The surface covered by the binder was a patch of strands and loops with a strongly aromatic character. Tyr48 and Trp60 offered broad rings, Leu42 and Phe98 formed a greasy area, Arg44 supplied a positive charge, and the loops around His58, Asn59 and Gly97 exposed backbone that could accept or donate hydrogen bonds. The target was an ABC transporter ATP-binding protein from Gammaproteobacteria, and the sequence used may be only one domain of it.

Target sequence: MKKIINHTLLMFLLFVSKSSFAADTYISGKLVDITSVQQGLLIRIEGYQVPTTCPNPHNWGWMLIPEENKTMISVALAMWTQGKTNATIYTSGTKSGFCQVEQYDPHH

The binder was an antibody Fv, made of a heavy variable domain (VH) and a light variable domain (VL). Binder residues are marked VH or VL here and numbered sequentially along each chain; the target's are called the target's.

Starting design: VH: EVQLVESGGGLVQPGGSLRLSCAASGFTDNDYVIHWVRQAPGKGLEWVGAINLERDRTNYADSVKGRFTISADTSKNTAYLQMNSLRAEDTAVYYCAREDMRNPYGAFDYWGQGTLVTVSS VL: DIQMTQSPSSLSASVGDRVTITCRASQVIDFLTAWYQQKPGKAPKLLIYANNKLQSGVPSRFSGSGSGTDFTLTISSLQPEDFATYYCQQNYDTPRTFGQGTKVEIK

In silico complex, binder last:
Amino acid sequence: MKKIINHTLLMFLLFVSKSSFAADTYISGKLVDITSVQQGLLIRIEGYQVPTTCPNPHNWGWMLIPEENKTMISVALAMWTQGKTNATIYTSGTKSGFCQVEQYDPHH
Amino acid sequence: EVQLVESGGGLVQPGGSLRLSCAASGFTDNDYVIHWVRQAPGKGLEWVGAINLERDRTNYADSVKGRFTISADTSKNTAYLQMNSLRAEDTAVYYCAREDMRNPYGAFDYWGQGTLVTVSS
Amino acid sequence: DIQMTQSPSSLSASVGDRVTITCRASQVIDFLTAWYQQKPGKAPKLLIYANNKLQSGVPSRFSGSGSGTDFTLTISSLQPEDFATYYCQQNYDTPRTFGQGTKVEIK
């Protein structure tokens, strides 16, 4: 009788015990600050954190909605003025030294 | 008047420990970061690390990670630099400096006078 | 880490001269530079932030320019009190890093 050794199951158990750190391109939270600059609208969430993929967490939590993305700025301001500040913020790269917002996704 | 005052510098042997203090006064709010910057005799400026007093977040230069710890006592508006396992290359004037978190462009707008740390046998 | 390379390491100039100090970043940092002045035995003093913004109380003969990787501090008309060492700094990423300094001597 041949012994059947399931090395695949053992490898799977060892692999599961190793935490995989995929860098996040987003962060969820409550918008607590905004400021308007020449480059667009700067926003930050409670806790002043940014997505882990942000190559430049400049000025402790600021993220930039670029001036040219007027629809996204309008959505952020509309939610801000209504007090509906919970959102998921997706970023891609940097602009003017800030994490660049790719999507502002409000939730209730 | 806004002031930062460092204290706690002195002479210490290699492998020894020292704790520096950075007392802040005259600030109207606590939305700022305290940075530690050192300058070896006759050399340039080297960033050591930083603490956000209200967010309890720290960052360190690679040259000091695992040896130095930055902490704060917000009730005293004071940041601390605990230096362990000191080496001769840690000999420097240590400055604390402020970065205003409300200014999106940053920079260190207030500096203390510095305190000298000498690591020598 | 972002390296900041300053040039020159020292210079001598006469009162009234235009002085130019350059700083090059090892990667694109947009406009996120600051410039500091340090006199002997004193702490650094902020002159310029965000590439070209003059700190309050700093004389207008100081100016900053550049973008991307190449940055310049200019003193349009050197004064005797401008004898000092000047440092650039990047504010783009952690760790914050400084240039090695430029010593300006007045002749």
């Amino acid at each position: 009788m041949k012994k059947i050794i399931n090395h695949t199951l053992l490898m799977f158990l060892l692999f599961v015990s190793k935490s995989s750190f995929a860098a996040d391109t987003y962060i969820s939270g409550k918008l607590v600050d905004i400021t308007s600059v020449q480059q667009g609208l700067l926003i930050r969430i409670e806790g002043y954190q940014v997505p882990t993929t942000c190559p430049n967490p400049h000025n402790w939590g600021w993220m930039l909605i670029p001036e040219e993305n007027k629809t996204m700025i309008s959505v952020a301001l509309a939610m801000w003025t209504q007090g509906k500040t919970n959102a998921t913020i997706y970023t891609s790269g940097t602009k003017s030294g800030f994490c660049q917002v790719e999507q502002y996704d409000p939730h209730h | 008047e806004v002031q930062l005052v460092e204290s706690g510098g002195g002479l210490v042997q290699p492998g020894g420990s020292l704790r520096l203090s950075c007392a802040a006064s005259g600030f109207t709010d606590n939305d700022y970061v305290i940075h530690w910057v050192r300058q070896a005799p006759g050399k340039g400026l080297e960033w050591v690390g930083a603490i956000n007093l209200e967010r309890d977040r720290t960052n360190y230069a690679d040259s000091v990670k695992g040896r130095f710890t930055i902490s704060a006592d917000t009730s005293k508006n004071t940041a601390y630099l605990q230096m362990n396992s000191l080496r001769a290359e840690d000999t420097a004037v240590y400055y604390c400096a402020r970065e205003d978190m409300r200014n999106p462009y940053g920079a260190f707008d207030y500096w203390g006078q510095g305190t000298l740390v000498t690591v020598s046998s | 880490d972002i390296q900041m390379t300053q040039s020159p390491s020292s210079l001598s100039a006469s009162v009234g001269d235009r002085v130019t100090i350059t700083c090059r970043a090892s990667q694109v940092i947009d406009f996120l530079t600051a410039w500091y002045q340090q006199k002997p035995g004193k702490a650094p003093k902020l002159l310029i932030y965000a590439n070209n913004k003059l700190q309050s109380g700093v004389p207008s003969r100081f100016s900053g320019s550049g973008s991307g990787t190449d940055f310049t501090l200019t003193i349009s008309s050197l004064q005797p009190e401008d004898f000092a060492t000047y440092y650039c700094q990047q504010n783009y990423d952690t760790p914050r890093t400084f240039g090695q300094g430029t010593k300006v001597e007045i002749k």

Every structure and every binding effect described here was computed, and none was measured at the bench. Each mutant was compared with the parent, the best design up to that point, and replaced it only if predicted to be better.

## Mutant 1: VH Asp31 and VH Met101

The edits were asparagine in place of VH Asp31 and phenylalanine in place of VH Met101. Asp31, in the first heavy loop, formed a salt bridge with the target's Arg44 and a hydrogen bond to its Tyr48. Met101, in the third, lay against the target's Tyr48 and Trp60, and its backbone bonded to Arg44. The mutant was predicted to weaken binding, so the parent stayed. The model gave no reliable placement for either new residue. Asparagine carries no charge to pair with Arg44, which may have contributed.

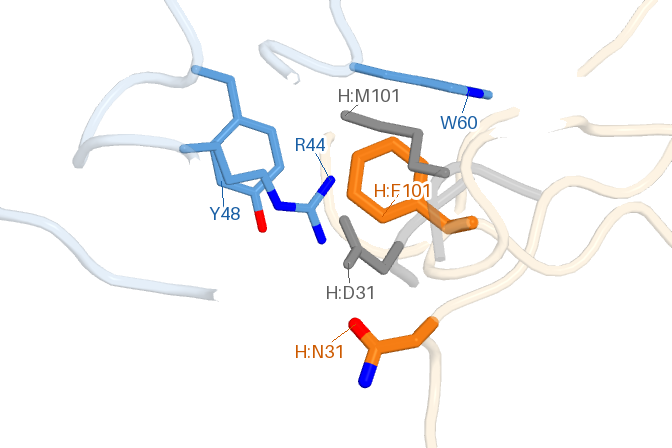
Asparagine in place of VH Asp31 and phenylalanine in place of VH Met101, near the target's Arg44, Tyr48 and Trp60, with old side chains in gray, new ones in orange and target residues in blue. Dashes in these pictures mark polar contacts in a single prediction; the text follows the consensus of the predictions, so the two can differ.

## Mutant 2: VH Arg102 and VH Pro104

Here glutamine stood in place of VH Arg102 and glycine in place of VH Pro104, both in the third heavy loop. Arg102 only grazed the target's Asp33 and Arg44. Pro104 was busier: it covered the target's Leu42 and Phe98, while its backbone bonded to His58 and Asn59. Computed binding went down sharply, and the parent was kept. No trustworthy new contacts could be read. Glycine has no side chain with which to cover Leu42 and Phe98, a likely part of the loss.

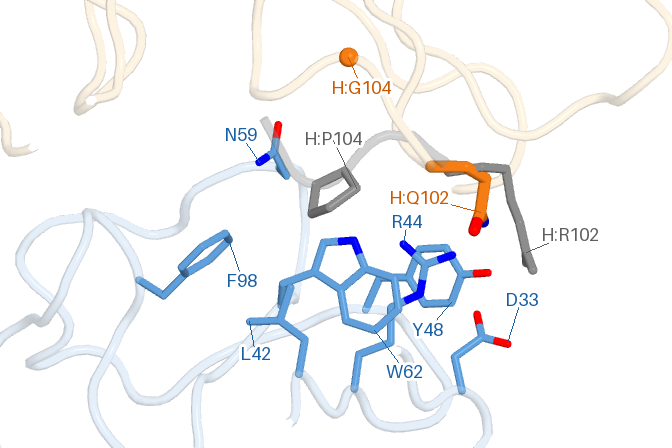
Glycine in place of VH Pro104 and glutamine in place of VH Arg102, laid onto the earlier design's pose, near the target's Asp33, Leu42, Arg44 and Phe98.

## Mutant 3: VH Pro104 and VL Asp30

This mutant put methionine in place of VH Pro104 and serine in place of VL Asp30. Pro104 had the contacts just described. Asp30, in the first light loop, used its side chain to hydrogen-bond the backbone of the target's Gly97. The modelled interface deteriorated, and the parent was unchanged. Neither replacement was placed with confidence. Serine is shorter than aspartate and uncharged, so it may have held Gly97 less well, though methionine could equally have been at fault.

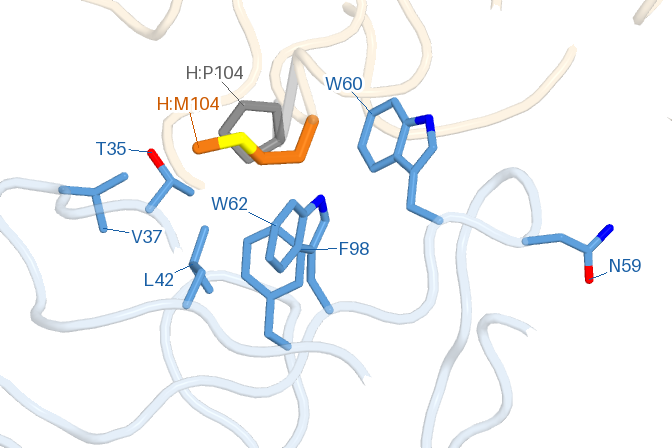
Methionine in place of VH Pro104, near the target's Leu42, Trp60, Trp62 and Phe98.

## Mutant 4: VL Phe31 and VL Leu32

Two neighbors in the first light loop were edited: asparagine in place of VL Phe31 and valine in place of VL Leu32. Phe31 rested on the target's Ser96, and Leu32 on its His58 and Gly97. The mutant was predicted to bind more weakly and was not carried forward. Its contacts remained unresolved. Both edits reduced the nonpolar surface offered to the target, a plausible cause that leaves their separate shares unknown.

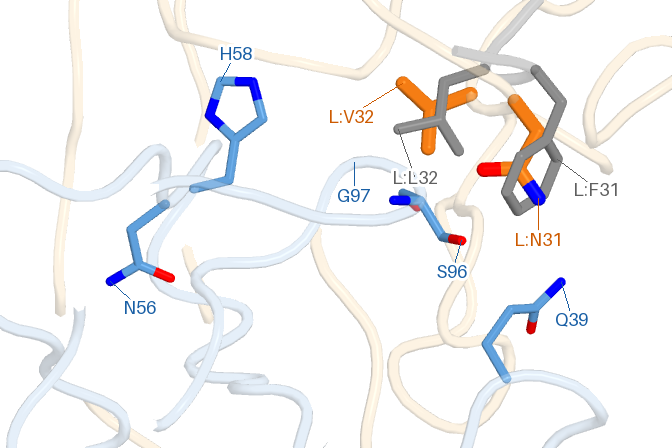
Asparagine in place of VL Phe31 and valine in place of VL Leu32, near the target's Gln39, His58, Ser96 and Gly97.

## Mutant 5: VH Asn59 and VL Asp30

The edits were phenylalanine in place of VH Asn59 and glutamate in place of VL Asp30. Asn59, in the second heavy loop, made only marginal contact with the target's Trp60, whereas Asp30 hydrogen-bonded the backbone of Gly97. Together they were expected to hurt, and the parent remained. The model did not settle on a dependable arrangement. Glutamate keeps the negative charge but is longer, so its fit beside Gly97 may have suffered; the bulky phenylalanine is also a suspect.

## Mutant 6: VH Met101 and VL Asp30

Leucine took the place of VH Met101, and glutamate that of VL Asp30. Met101 touched the target's Tyr48 and Trp60 and bonded to Arg44 through its backbone; Asp30 held the backbone of Gly97. Computed binding fell, leaving the parent in place. The new contacts were too uncertain to interpret. Leucine is nonpolar like methionine, so the longer acid at position 30 may have mattered more, but this mutant could not separate them.

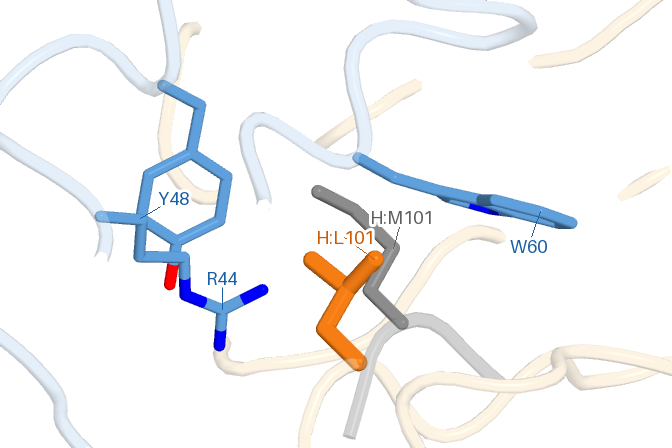
Leucine in place of VH Met101, near the target's Arg44, Tyr48 and Trp60.

## Mutant 7: VH Tyr105 and VH Gly106

Phenylalanine in place of VH Tyr105 was combined with tyrosine in place of VH Gly106. Tyr105 hydrogen-bonded the target's Gln39 and lay on its Phe98. Gly106 contributed a backbone hydrogen bond to Asn59. The pair was predicted to weaken binding, and the parent was retained. How the altered loop met the target was unclear. A large tyrosine where there had been no side chain may have crowded the loop, although the phenylalanine was not tested alone.

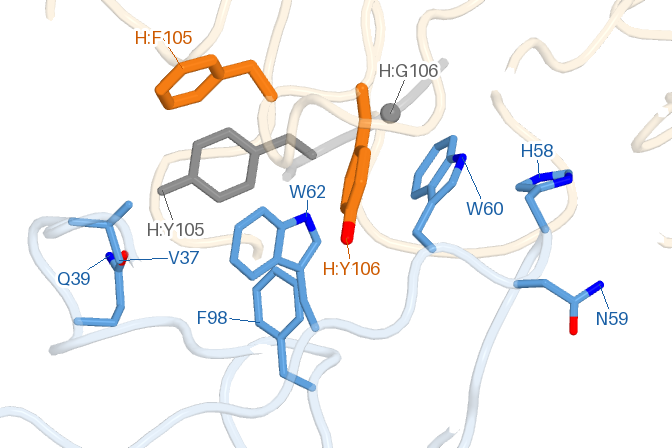
Tyrosine in place of VH Gly106 and phenylalanine in place of VH Tyr105, near the target's Gln39, Asn59, Trp62 and Phe98.

## Mutant 8: VH Glu99 and VL Tyr92

This mutant had threonine in place of VH Glu99 and arginine in place of VL Tyr92. Glu99 hydrogen-bonded the target's Trp60. Tyr92, in the third light loop, was only loosely in touch with Asn56, Thr94 and Gly97. The modelled interface became worse, so neither edit was kept. No firm contacts emerged for them. Threonine is shorter than glutamate and may not have reached Trp60.

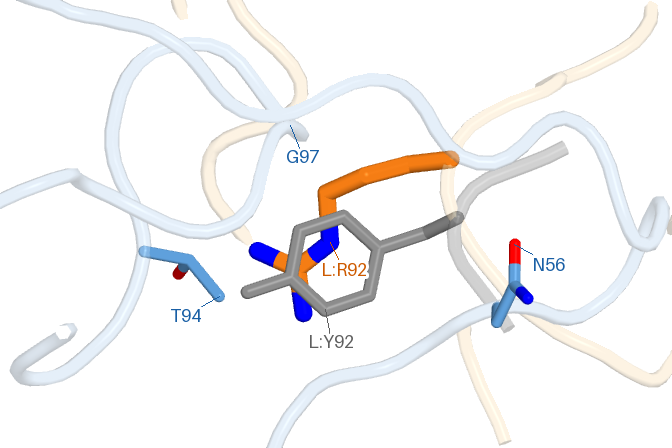
Arginine in place of VL Tyr92, near the target's Asn56, Thr94 and Gly97.

## Mutant 9: VH Val33 and VH Arg55

The edits were alanine in place of VH Val33 and valine in place of VH Arg55. Val33 lay against the target's Trp60. Arg55 both hydrogen-bonded and covered its Tyr48. This mutant was predicted to strengthen binding, and it became the new parent with both edits. Ala33 still touched Trp60, Val55 rested on Gly47 and Tyr48, and the unedited VH Glu54 now met Tyr48 as well. Nonpolar valine probably suited the ring of Tyr48, but the gain belonged to the pair.

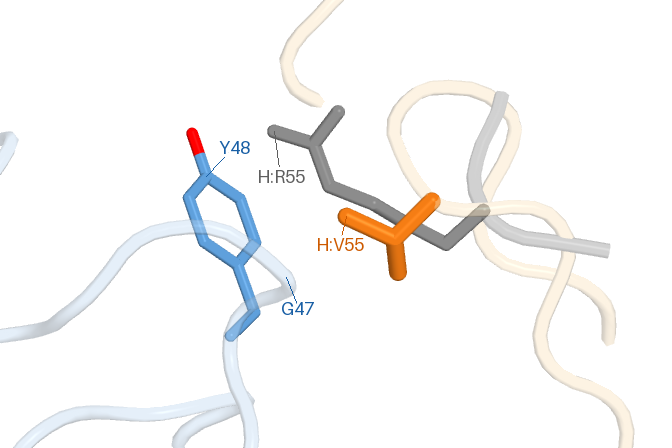
Valine in place of VH Arg55, near the target's Gly47 and Tyr48.

## Mutant 10: VH Val55 and VH Pro104

From the new parent, asparagine replaced VH Val55 and valine replaced VH Pro104. Val55 covered the target's Gly47 and Tyr48; Pro104 now covered Leu42, Trp62 and Phe98. Binding was predicted to be far weaker, and the parent held. The mutant's own contacts could not be trusted. Polar asparagine probably suited Tyr48 less than valine did, yet the change at Pro104 may have cost as much or more.

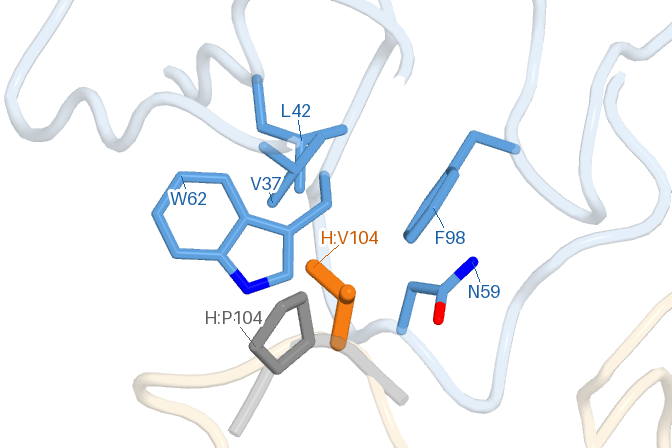
Valine in place of VH Pro104, laid onto the earlier design's pose, near the target's Leu42, Trp62 and Phe98.

## Mutant 11: VH Met101 and VL Tyr92

Glutamine in place of VH Met101 was paired with isoleucine in place of VL Tyr92. In this parent, Met101 touched the target's Trp60 and Tyr92 touched its Gly97. Computed binding stayed about level, so the parent was not replaced. Both old contacts survived, and each new residue added a backbone hydrogen bond: Gln101 to Arg44, Ile92 to His58. Those additions brought no predicted gain, and the contacts did not explain why.

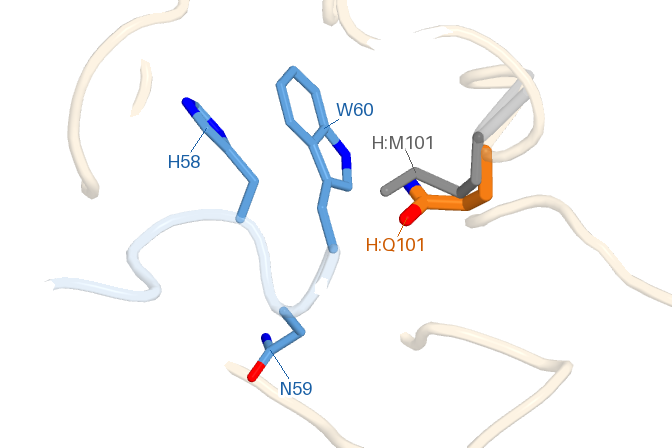
Glutamine in place of VH Met101, with the old binder laid onto the new pose, near the target's His58, Asn59 and Trp60.

## Mutant 12: VH Pro104 and VL Thr94

The edits were tyrosine in place of VH Pro104 and arginine in place of VL Thr94. Pro104 covered the target's Leu42, Trp62 and Phe98, while Thr94 lay at the edge of Pro57. The mutant was expected to hurt binding badly, and the parent went on unchanged. Its pose was unreliable. Tyrosine is much larger than proline and may not have fitted the same space, though the added arginine cannot be excluded.

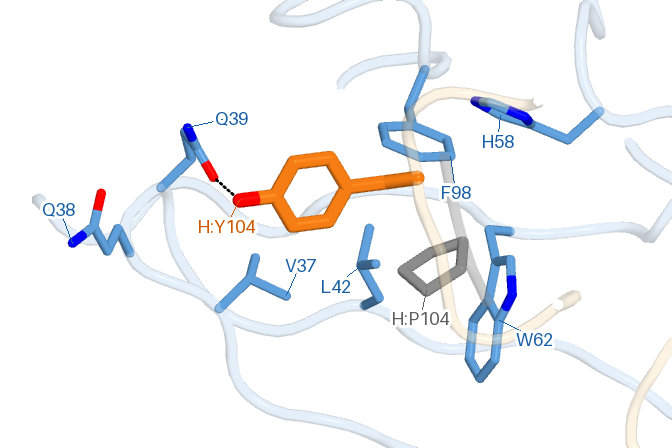
Tyrosine in place of VH Pro104, near the target's Leu42, His58, Trp62 and Phe98.

## Mutant 13: VH Asp31 and VH Pro104

Glutamine stood in place of VH Asp31 and asparagine in place of VH Pro104. Asp31 paired with the target's Arg44 and hydrogen-bonded Tyr48, but also sat near the like-charged Asp33. Pro104 covered Leu42, Trp62 and Phe98. Computed binding dropped steeply; the parent survived. The model offered no clear view of the replacements. Polar asparagine was probably a poor match for that greasy patch, with the lost charge at position 31 a possible second cost.

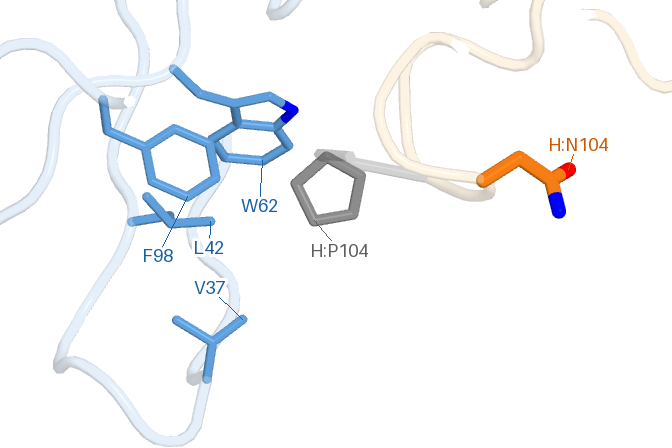
Asparagine in place of VH Pro104, laid onto the earlier design's pose, near the target's Val37, Leu42, Trp62 and Phe98.

## Mutant 14: VH Glu99 and VH Pro104

Here tyrosine replaced VH Glu99 and phenylalanine replaced VH Pro104. Glu99 was now only on the fringe of the target's His58, and Pro104 kept its cover over Leu42, Trp62 and Phe98. The modelled interface deteriorated greatly, and the parent was kept. Neither aromatic residue had a dependable position. Phenylalanine is nonpolar, as proline is, so bulk may have been the difficulty, but two large rings arrived at once.

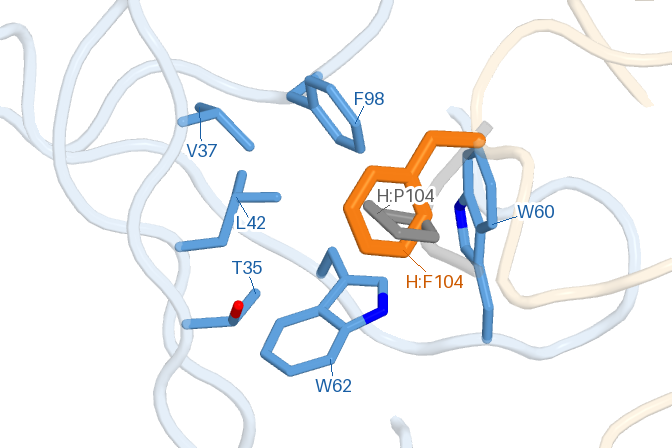
Phenylalanine in place of VH Pro104, near the target's Leu42, Trp60, Trp62 and Phe98.

## Mutant 15: VH Met101 and VL Asn91

Leucine in place of VH Met101 came with threonine in place of VL Asn91. Met101 lay on the target's Trp60, and Asn91 made a backbone hydrogen bond to His58. The mutant was predicted to bind more tightly, and with both edits it became the parent. Leu101 kept Trp60 and added a backbone bond to Arg44, while Thr91 was left with only a faint contact to His58. Leucine's compact nonpolar side chain may have suited Trp60, though threonine's share was not isolated.

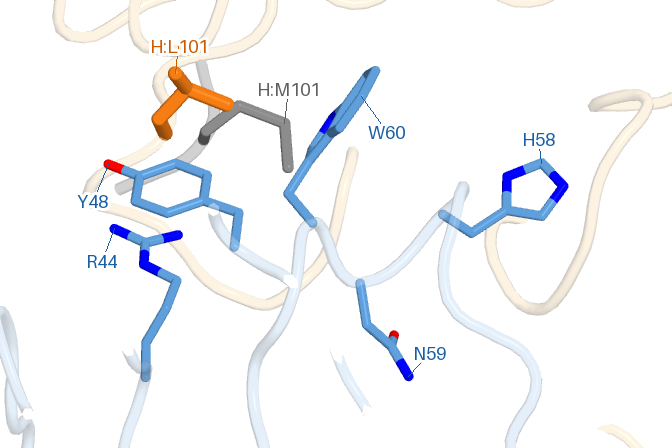
Leucine in place of VH Met101, near the target's Arg44, Tyr48, Asn59 and Trp60.

## Mutant 16: VH Asn52 and VH Pro104

The updated parent received valine in place of VH Asn52 and methionine in place of VH Pro104. Asn52 touched the target's Tyr48 and Trp60; Pro104 covered Leu42, Trp62 and Phe98. Binding was predicted to weaken, so the parent stayed. Val52 kept both old contacts, but Met104 had no stable one. VH Asp31 regained its salt bridge with Arg44, and the backbone of Leu101 switched its bond from Arg44 to Trp62. The loss of proline's nonpolar cover was the likelier cause.

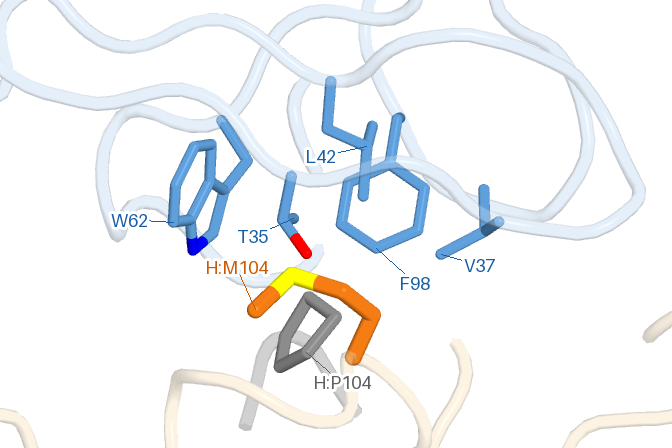
Methionine in place of VH Pro104, near the target's Val37, Leu42, Trp62 and Phe98.

## Mutant 17: VH Tyr105 and VL Leu32

The edits were phenylalanine in place of VH Tyr105 and phenylalanine in place of VL Leu32. Tyr105 lay on the target's Phe98, no longer bonded to Gln39, and Leu32 touched Gly97. This mutant was expected to help and became the new parent. Phe105 kept Phe98, while VL Phe32 reached His58, Gly97 and Phe98. VH Glu99 now lay against Trp60, although VH Arg57 lost a bond to the backbone of Tyr48. More aromatic surface around Phe98 may explain the gain, shared between the edits.

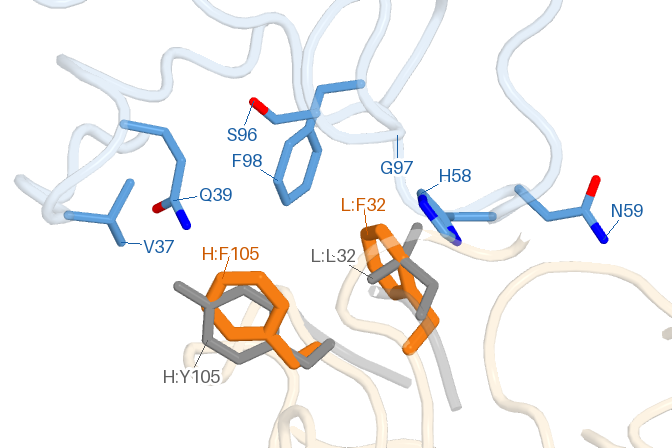
Phenylalanine in place of VL Leu32 and phenylalanine in place of VH Tyr105, near the target's Gln39, His58, Gly97 and Phe98.

## Mutant 18: VH Arg57 and VL Phe31

Leucine replaced VH Arg57 and valine replaced VL Phe31. The side chain of Arg57 hydrogen-bonded the backbone of the target's Gly47 and Asn59, and Phe31 lay on Gln39 and Ser96. The mutant was predicted to bind more weakly, and the parent was retained. Leu57 merely skirted Gly47 and Asn59, Val31 found no lasting contact, and VL Asp30 lost its bond to Gly97. Leucine cannot make arginine's side-chain hydrogen bonds, a probable part of the cost.

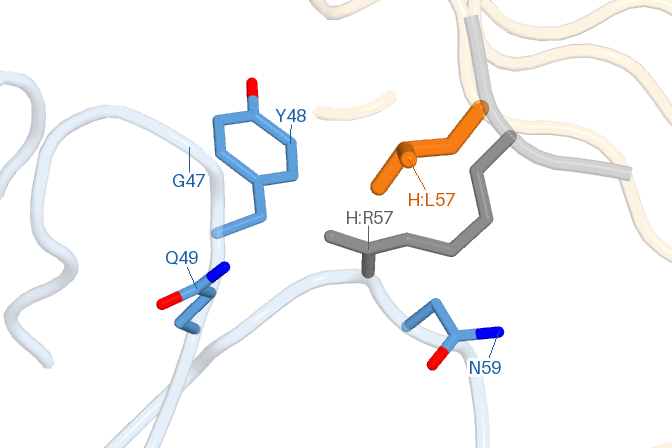
Leucine in place of VH Arg57, near the target's Gly47, Tyr48, Gln49 and Asn59.

## What this target wanted from a binder

The parent left standing was the best design overall. It came from mutant 17 and carried VH Ala33, Val55, Leu101 and Phe105, with VL Phe32 and Thr91. It was predicted to bind far more tightly than the starting design, with moderate confidence in its modelled interface.

Best design: VH: EVQLVESGGGLVQPGGSLRLSCAASGFTDNDYAIHWVRQAPGKGLEWVGAINLEVDRTNYADSVKGRFTISADTSKNTAYLQMNSLRAEDTAVYYCAREDLRNPFGAFDYWGQGTLVTVSS VL: DIQMTQSPSSLSASVGDRVTITCRASQVIDFFTAWYQQKPGKAPKLLIYANNKLQSGVPSRFSGSGSGTDFTLTISSLQPEDFATYYCQQTYDTPRTFGQGTKVEIK

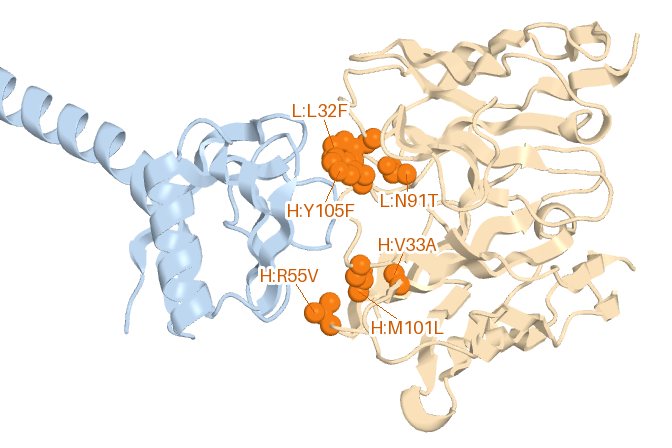
The whole final complex, with the target in pale blue, the binder in pale orange and the side chains that differ from the start as orange spheres.

The predictions favored a nonpolar core. VH Pro104 was its clearest fixed point, covering the target's Leu42, Trp62 and Phe98. Glycine, methionine, valine, tyrosine, asparagine and phenylalanine were all predicted to be worse there, though always beside a second edit. Proline was best kept.

Around it, the target's Tyr48 and Gly47 favored a small nonpolar residue at VH 55, and Trp60 tolerated alanine at VH 33. Leucine at VH 101 appeared in one weaker mutant and one stronger one, so its value depended on its partner or on the surrounding design. Phenylalanine at VH 105 showed the same split. Near Phe98 and Gly97, the light chain favored aromatic residues: phenylalanine at VL 32, and the original Phe31, for which asparagine and valine both came with losses.

Polar groups were favored where they had a definite partner. VL Asp30 bonded the backbone of Gly97, and mutants with serine or glutamate there were predicted to be weaker. VH Arg57 served the backbone of Gly47 and Asn59, and VH Glu99 met Trp60. At VH 31, both uncharged replacements accompanied losses, so aspartate was the safer choice, even though the best design's modelled interface showed no firm contact for it.

What to avoid followed from this: any replacement of VH Pro104, a polar side chain against Tyr48, and the loss of side chains that bond the loop backbone. Because the edits came in pairs, these remained predicted tendencies, and single edits would be the natural way to test them.